Mutating a minibinder against a Rhizobium phage ABA sandwich domain

The binder covered an exposed strand edge on a phage ABA sandwich domain-containing protein from Rhizobium, together with the adjoining sheet face, an acidic loop and part of a helix.

Target sequence: MGVHDTIKALLSTKQGSRDLDLEVAAIFGWSTAKVETPDKASGFLVYKTVWIDPKTSQPGFVPHYTTDLQAGYDLSAELSPQGAVAVVIESDASRATFEGEDPIYHPDPAVALCIACLTYASRHA

Starting 64-residue binder: MEYKVKQKSPPVKNPEVRAIAERLLLQVIREMENKVGKVLVYIPVPHGGKSYIFIFDVYFFKKN

Predicted complex (target, then binder):
């Protein structure tokens, strides 16, 4: 359940996924809650799982961290507001590099940036 | 190592922001020892409540 398990999952994947987005989100403070809603057809209560944004403490949409480069960039800006991150995009190879850190390699640039963010956060926690 | 840089993004006048982007670009270039060809480098720099996006084409050459 730790950061290292999520990094391993990201390194092992060919491309991002919604499940991986949620793993990343959990590390960065997103939590879940259940909301009861009556089912119109049956009248029974149906529980829905919602994700709680740590910035607002309200239900929100978990960003597509592992498939959307902009989401990863926004995360990196929160982690290093005084610095910068570089993303190098090549056909089947990409890398993400925080200033002063070793590069992180992955074929998918959004995944590379997610791994870089997790690595950066774990070293500065 | 021989390389040329072409900035694809608009010029940024703030020298502090430019310095951050240039410093990180040089770090990236140094990490690409023996590279030949072109890479695309994105460097978003958060500064003063804004985000400045630097986009560079970096061309690596082999003399031999």
């Amino acid at each position: 359940m730790g950061v290292h398990d999520t990094i391993k999952a990201l390194l092992s994947t060919k491309q991002g996924s919604r499940d991986l987005d949620l793993e990343v989100a959990a590390i960065f403070g997103w939590s879940t809650a259940k909301v009861e809603t009556p089912d119109k057809a049956s009248g029974f209560l149906v529980y829905k799982t919602v994700w709680i944004d740590p910035k607002t403490s309200q239900p929100g949409f978990v960003p597509h961290y592992t498939t959307d480069l902009q989401a990863g960039y926004d995360l990196s800006a929160e982690l290093s507001p005084q610095g910068a991150v570089a993303v190098v995009i090549e056909s089947d190879a990409s890398r993400a590099t925080f200033e002063g850190e070793d590069p992180i390699y992955h074929p998918d640039p959004a995944v590379a940036l997610c791994i870089a963010c997790l690595t950066y956060a774990s070293r500065h926690a | 190592m021989e390389y040329k840089v072409k900035q694809k993004s608009p010029p940024v006048k703030n020298p502090e922001v430019r310095a951050i982007a240039e410093r990180l670009l040089l770090q990236v270039i140094r990490e690409m020892e023996n590279k030949v060809g072109k890479v695309l480098v994105y460097i978003p720099v958060p500064h003063g409540g804004k985000s400045y996006i630097f986009i560079f084409d970096v061309y690596f050459f082999k003399k031999n």

All structures and outcomes here were predicted, not measured, so real binding could differ.

At the start, the binder's second strand paired with the target's edge through backbone hydrogen bonds, from binder L40 and Y42 to target I89 and V87. The binder's helix lay across the sheet, with L24 on target A84, V85 and A86, and R23 in a salt bridge with target E99. Each mutant was built on and compared with the best design so far, called the template.

Q27->L + E31->L + M32->W, all in the helix, underperformed badly in silico. Q27 had hydrogen bonded to the backbone of target G100 and E101, E31 had rested on target P103, and M32 on target V88 and R95. The mutant could not be placed reliably. Losing the glutamine amide or crowding in a tryptophan may have been responsible, but the effects could not be separated.

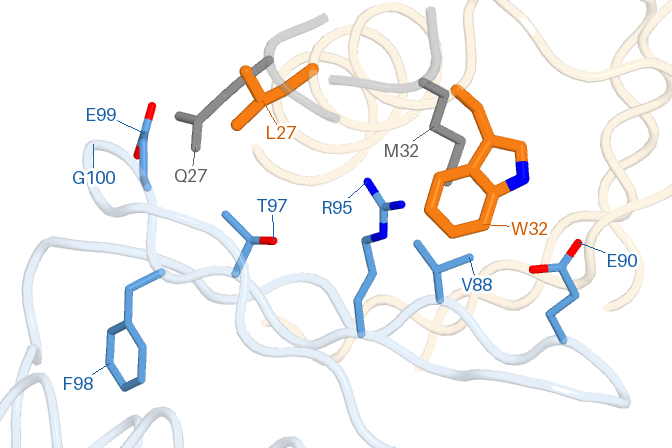
M32->W and Q27->L near target V88, R95 and E99, with old side chains in gray, new ones in orange and target residues in blue. Here and below, any dashes link polar atoms that lie close in one sampled model; the text goes by what most predictions agree on, which may be fewer bonds.

P44->H, in the second strand, was expected to enhance affinity greatly. Proline had lain against target Y73 and V85. Histidine kept the Y73 contact and formed a backbone hydrogen bond with V85, while binder I53 also settled against Y73. Proline has no backbone NH to donate, so replacing it probably let the strand pairing extend. This mutant became the template.

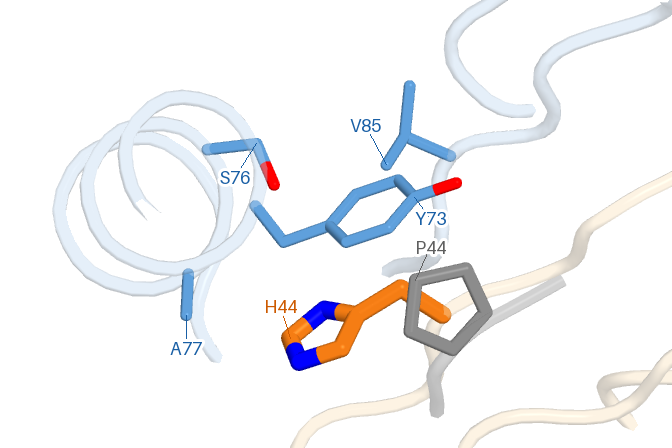
P44->H beside target Y73 and V85.

G48->D left predicted affinity about where it was. Neither residue made a lasting contact with the target from this binder loop, so the new charge presumably had little to act on. Glycine stayed.

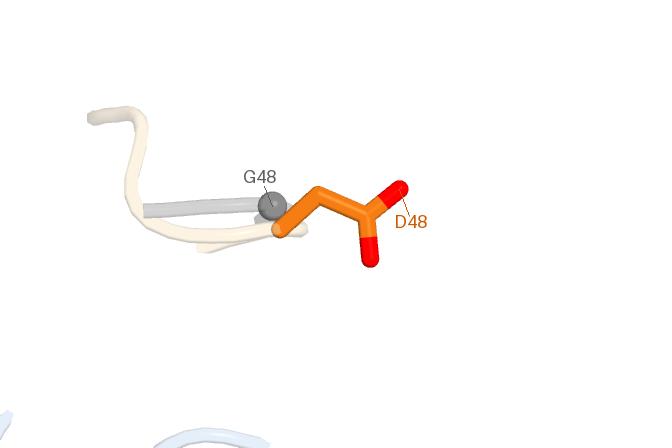
G48->D, with no target residue near enough to be drawn.

With I20->V, the design performed like the template in silico and was not kept. Both versions of this helix residue only grazed target A84 and E99, which may be why one carbon fewer mattered so little.

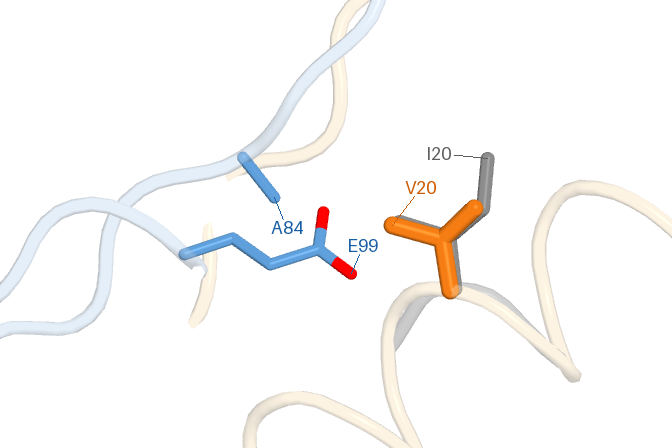
I20->V near target A84 and E99.

L24->Y was expected to be a much weaker binder. Tyrosine kept leucine's contacts with target A84, V85, A86 and E99, and even added a hydrogen bond to the backbone of target T97. Further along the helix, however, binder Q27 lost its bonds to target G100 and E101, and binder E31 left target P103. The larger ring probably displaced the helix, at a cost that new strand contacts with target Y73 and A77 did not repay.

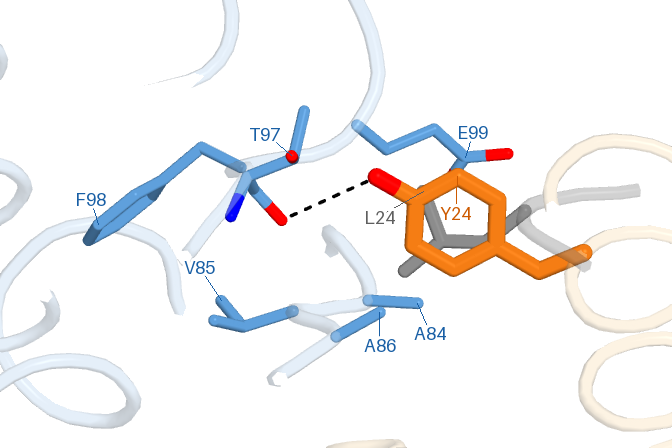
L24->Y among target A84, A86, T97 and E99.

The strand mutant L40->E + H44->Q + P46->K underperformed in silico. All three positions kept their contacts, and K46 added a backbone bond to target G83. Target Y73 gained a backbone hydrogen bond from the binder at Y42 but lost touch with binder I53. These mixed changes did not explain the decline.

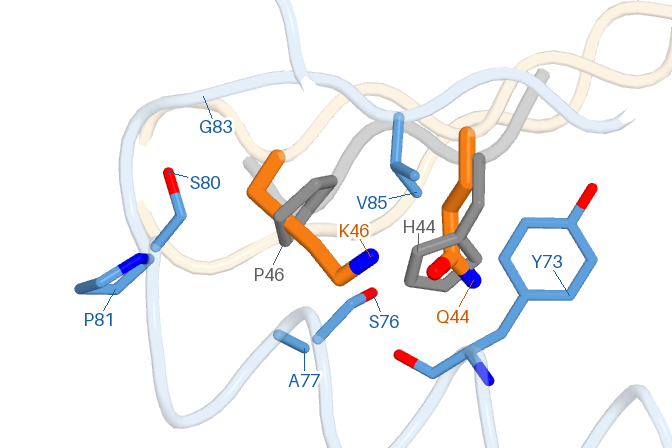
P46->K and H44->Q near target Y73, P81, G83 and V85.

V41->M + I43->W + V45->T was expected to reduce affinity sharply. On the binder's strand, V41 had sat on target V88 and I43 on target A86, while V45 just brushed target A84. No dependable arrangement of the complex emerged afterwards. Excess bulk over the sheet was a plausible cause, though no single mutation could be blamed.

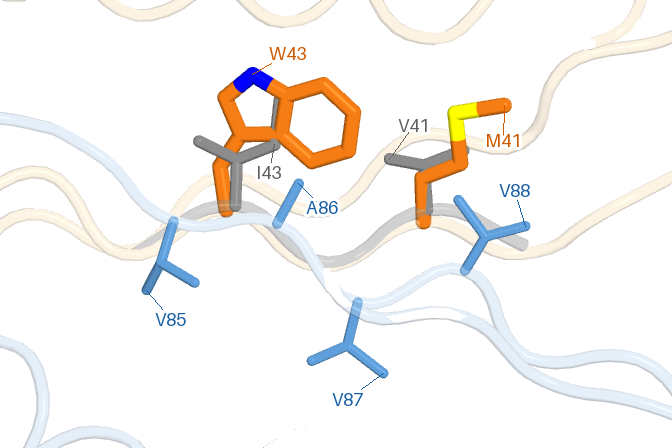
I43->W and V41->M by target A86 and V88.

K35->R + V41->F + Y42->W was expected to be a weaker binder. In the binder's loop, arginine preserved the salt bridge to target E90 but came close to the like charge of target R95. F41 stayed on target V88, and W42 exchanged packing against target I89 for target L69 and Y73. Repulsion or the larger rings could have been the problem.

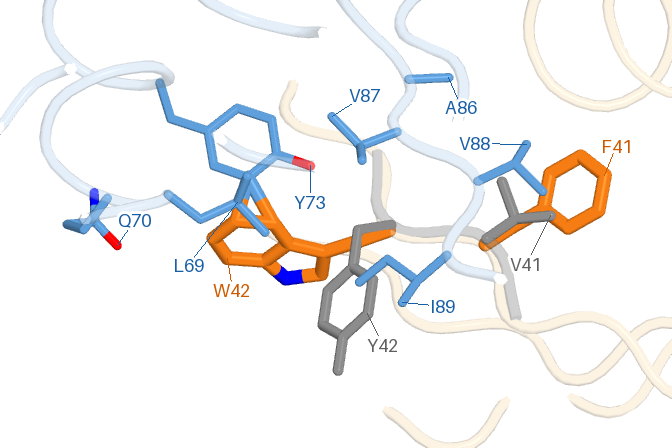
Y42->W and V41->F with target L69, Y73, V88 and I89.

L40->I made no appreciable difference in silico. The backbone bond to target I89 gave way to a glancing contact, and binder I53 slipped off target Y73, suggesting that neither interaction was decisive. The template was unchanged.

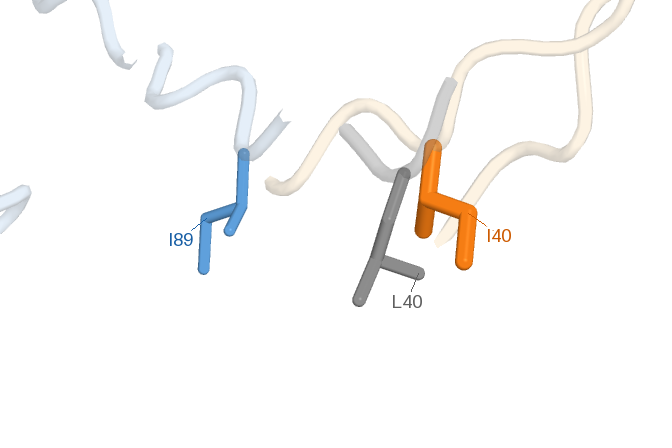
L40->I next to target I89.

Tested alone, L40->E also matched the template in silico and was set aside. Glutamate likewise lost the bond to target I89 and only skimmed the strand. This pointed to H44->Q, P46->K or the combination as the source of the earlier triple mutant's decline.

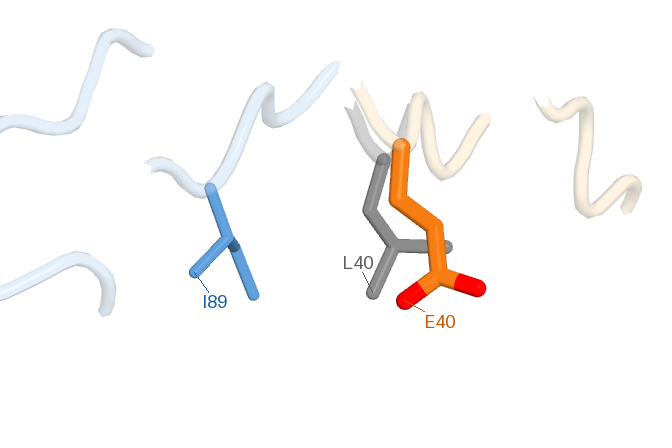
L40->E next to target I89.

P46->L was expected to reduce affinity. Leucine kept proline's contacts with target A77 and P81 and gained the backbone bond to target G83, while binder I53 lost target Y73. Removing a proline and adding a bond was therefore not enough here; leucine may have been too large for the space beside the target's loop.

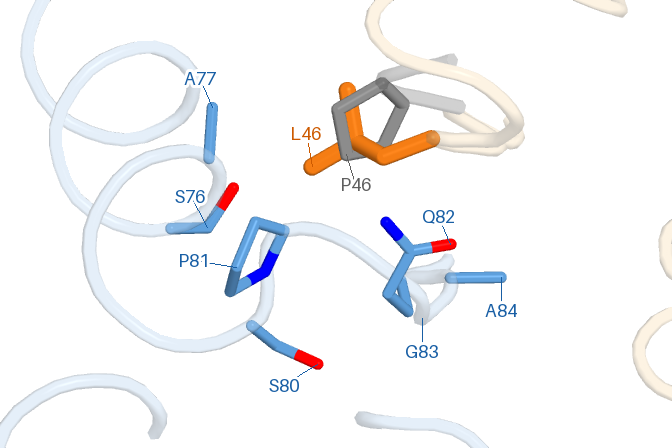
P46->L near target A77, P81 and G83.

Predicted affinity hardly moved with Y42->F, which was not carried forward. Phenylalanine retained the backbone bond to target V87 and the packing against target I89, so the hydroxyl appeared dispensable.

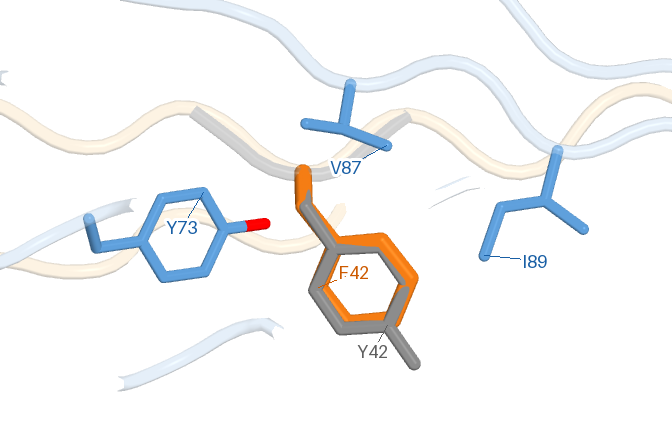
Y42->F with target Y73, V87 and I89.

L24->F + Q27->K + E31->I underperformed by a wide margin in silico. F24 added a contact with target T97 and I31 remained on target P103, but K27 lost glutamine's bonds to the target's loop, and binder R23 lost its salt bridge to target E99. As with tyrosine, a ring at position 24 coincided with lost polar contacts along the helix, although here the other mutations could have contributed.

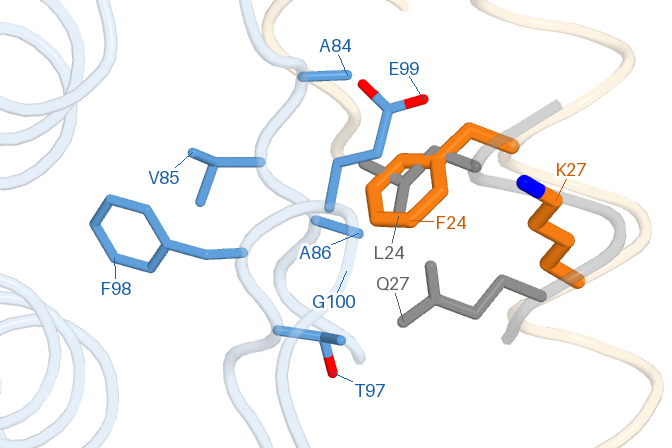
L24->F and Q27->K near target A86, T97, E99 and G100.

L40->H + I43->K + I53->T was expected to be a far weaker binder, and its position on the target was uncertain. Previously, L40 had bonded to target I89, I43 had covered target A86, and I53 had touched target Y73. Since position 40 had tolerated other changes, a charge forced against the nonpolar A86 was the likeliest explanation, though it was never tested alone.

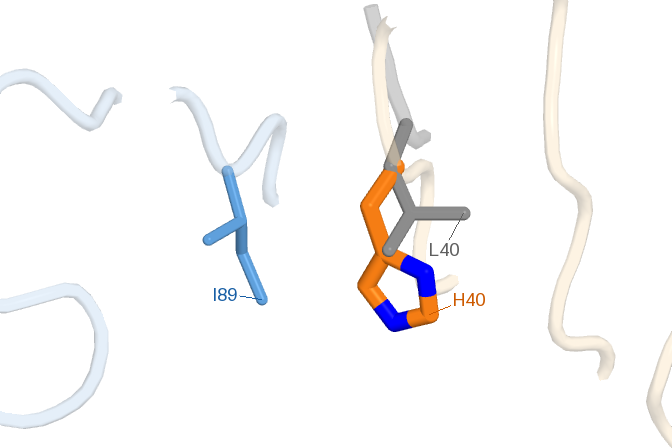
L40->H next to target I89.

E31->Q + K35->Y + P46->S outperformed the template in silico and replaced it. Q31 stayed on target P103 and added a hydrogen bond to the backbone of target E101, also removing a negative charge beside that acidic loop. Y35 lay against target E90 in place of the salt bridge. S46 kept the contacts with target A77 and P81 and gained the backbone bond to target G83. Binder Q27 picked up bonds to target T97 and the F98 backbone, and binder V28 reached target V88. Any of the three mutations could have supplied the gain.

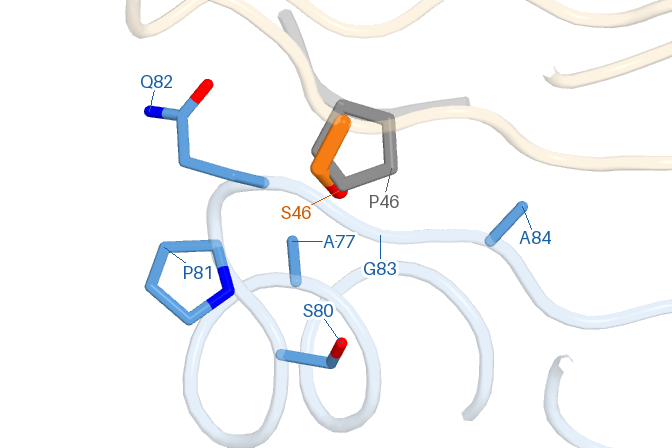
P46->S near target A77, P81 and G83.

On this new template, L40->V was neutral in silico and was not adopted. Valine kept the backbone bond to target I89, and binder I53 lost target Y73 without evident cost.

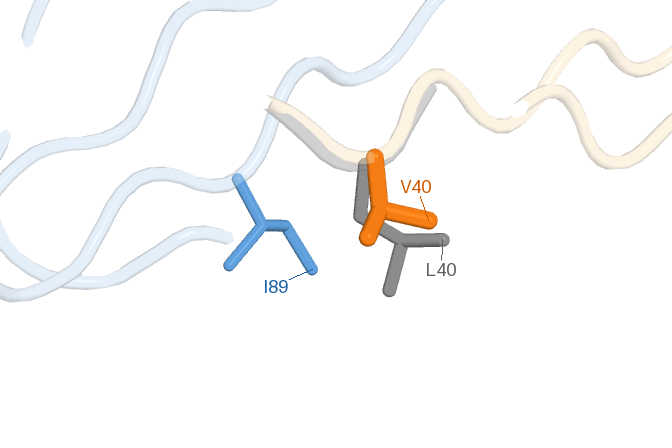
L40->V next to target I89.

L40->F was expected to bind about as well as the template, so leucine remained. The bond to target I89 persisted, consistent with a position whose side chain contributed little.

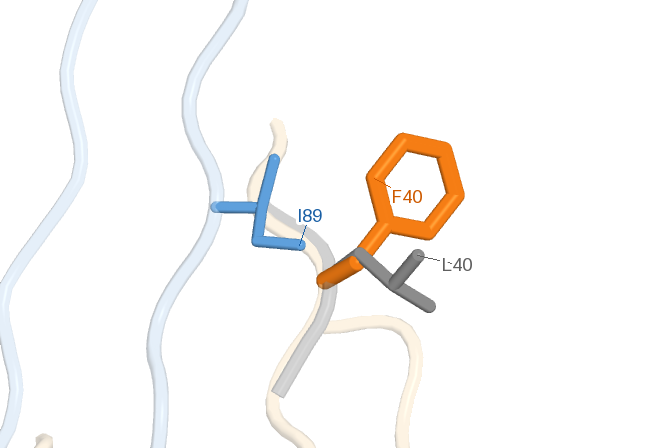
L40->F next to target I89.

S46->T brought no clear change in predicted affinity and was not retained. Threonine kept serine's contacts with target A77, P81 and G83, although binder V39 left target E90 and binder I53 left target Y73. There was apparently room for an extra methyl group.

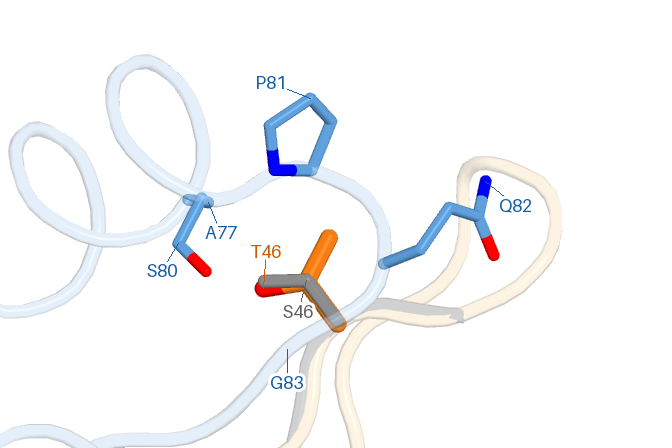
S46->T near target A77, P81 and G83.

The best design overall carried E31->Q + K35->Y + P44->H + P46->S. It had a confidently modelled interface and was expected to be a much stronger binder than the starting design.

Final sequence: MEYKVKQKSPPVKNPEVRAIAERLLLQVIRQMENYVGKVLVYIHVSHGGKSYIFIFDVYFFKKN

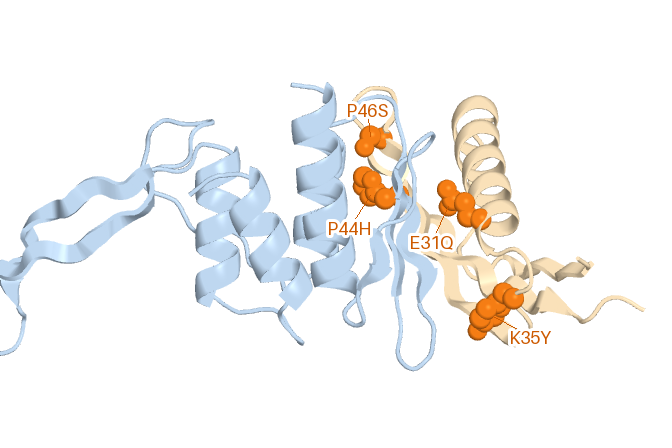
The whole final complex, with the target in pale blue, the binder in pale orange and side chains that differ from the start as orange spheres.

For this target, the predictions favored a binder strand paired along the edge from target I89 to G83, through binder positions 40, 42, 44 and 46. The clearest gain came from histidine replacing proline at 44, with its backbone bonded to target V85 and its ring against target Y73. Position 46 seemed to suit a small residue such as serine or threonine, 42 accepted tyrosine or phenylalanine, and 40 tolerated varied side chains.

Over the target's sheet, the favored designs kept moderately sized nonpolar residues at binder L24, M32, V41 and I43. Facing the acidic loop, they had glutamines at binder 27 and 31 to bond with the backbone, and R23 to pair with target E99. The predictions argued against tyrosine at 24 and leucine at 46 and, less certainly because the mutations came in groups, against phenylalanine at 24, replacing Q27, adding bulk at 32, 41 or 43, or putting a charge at 43.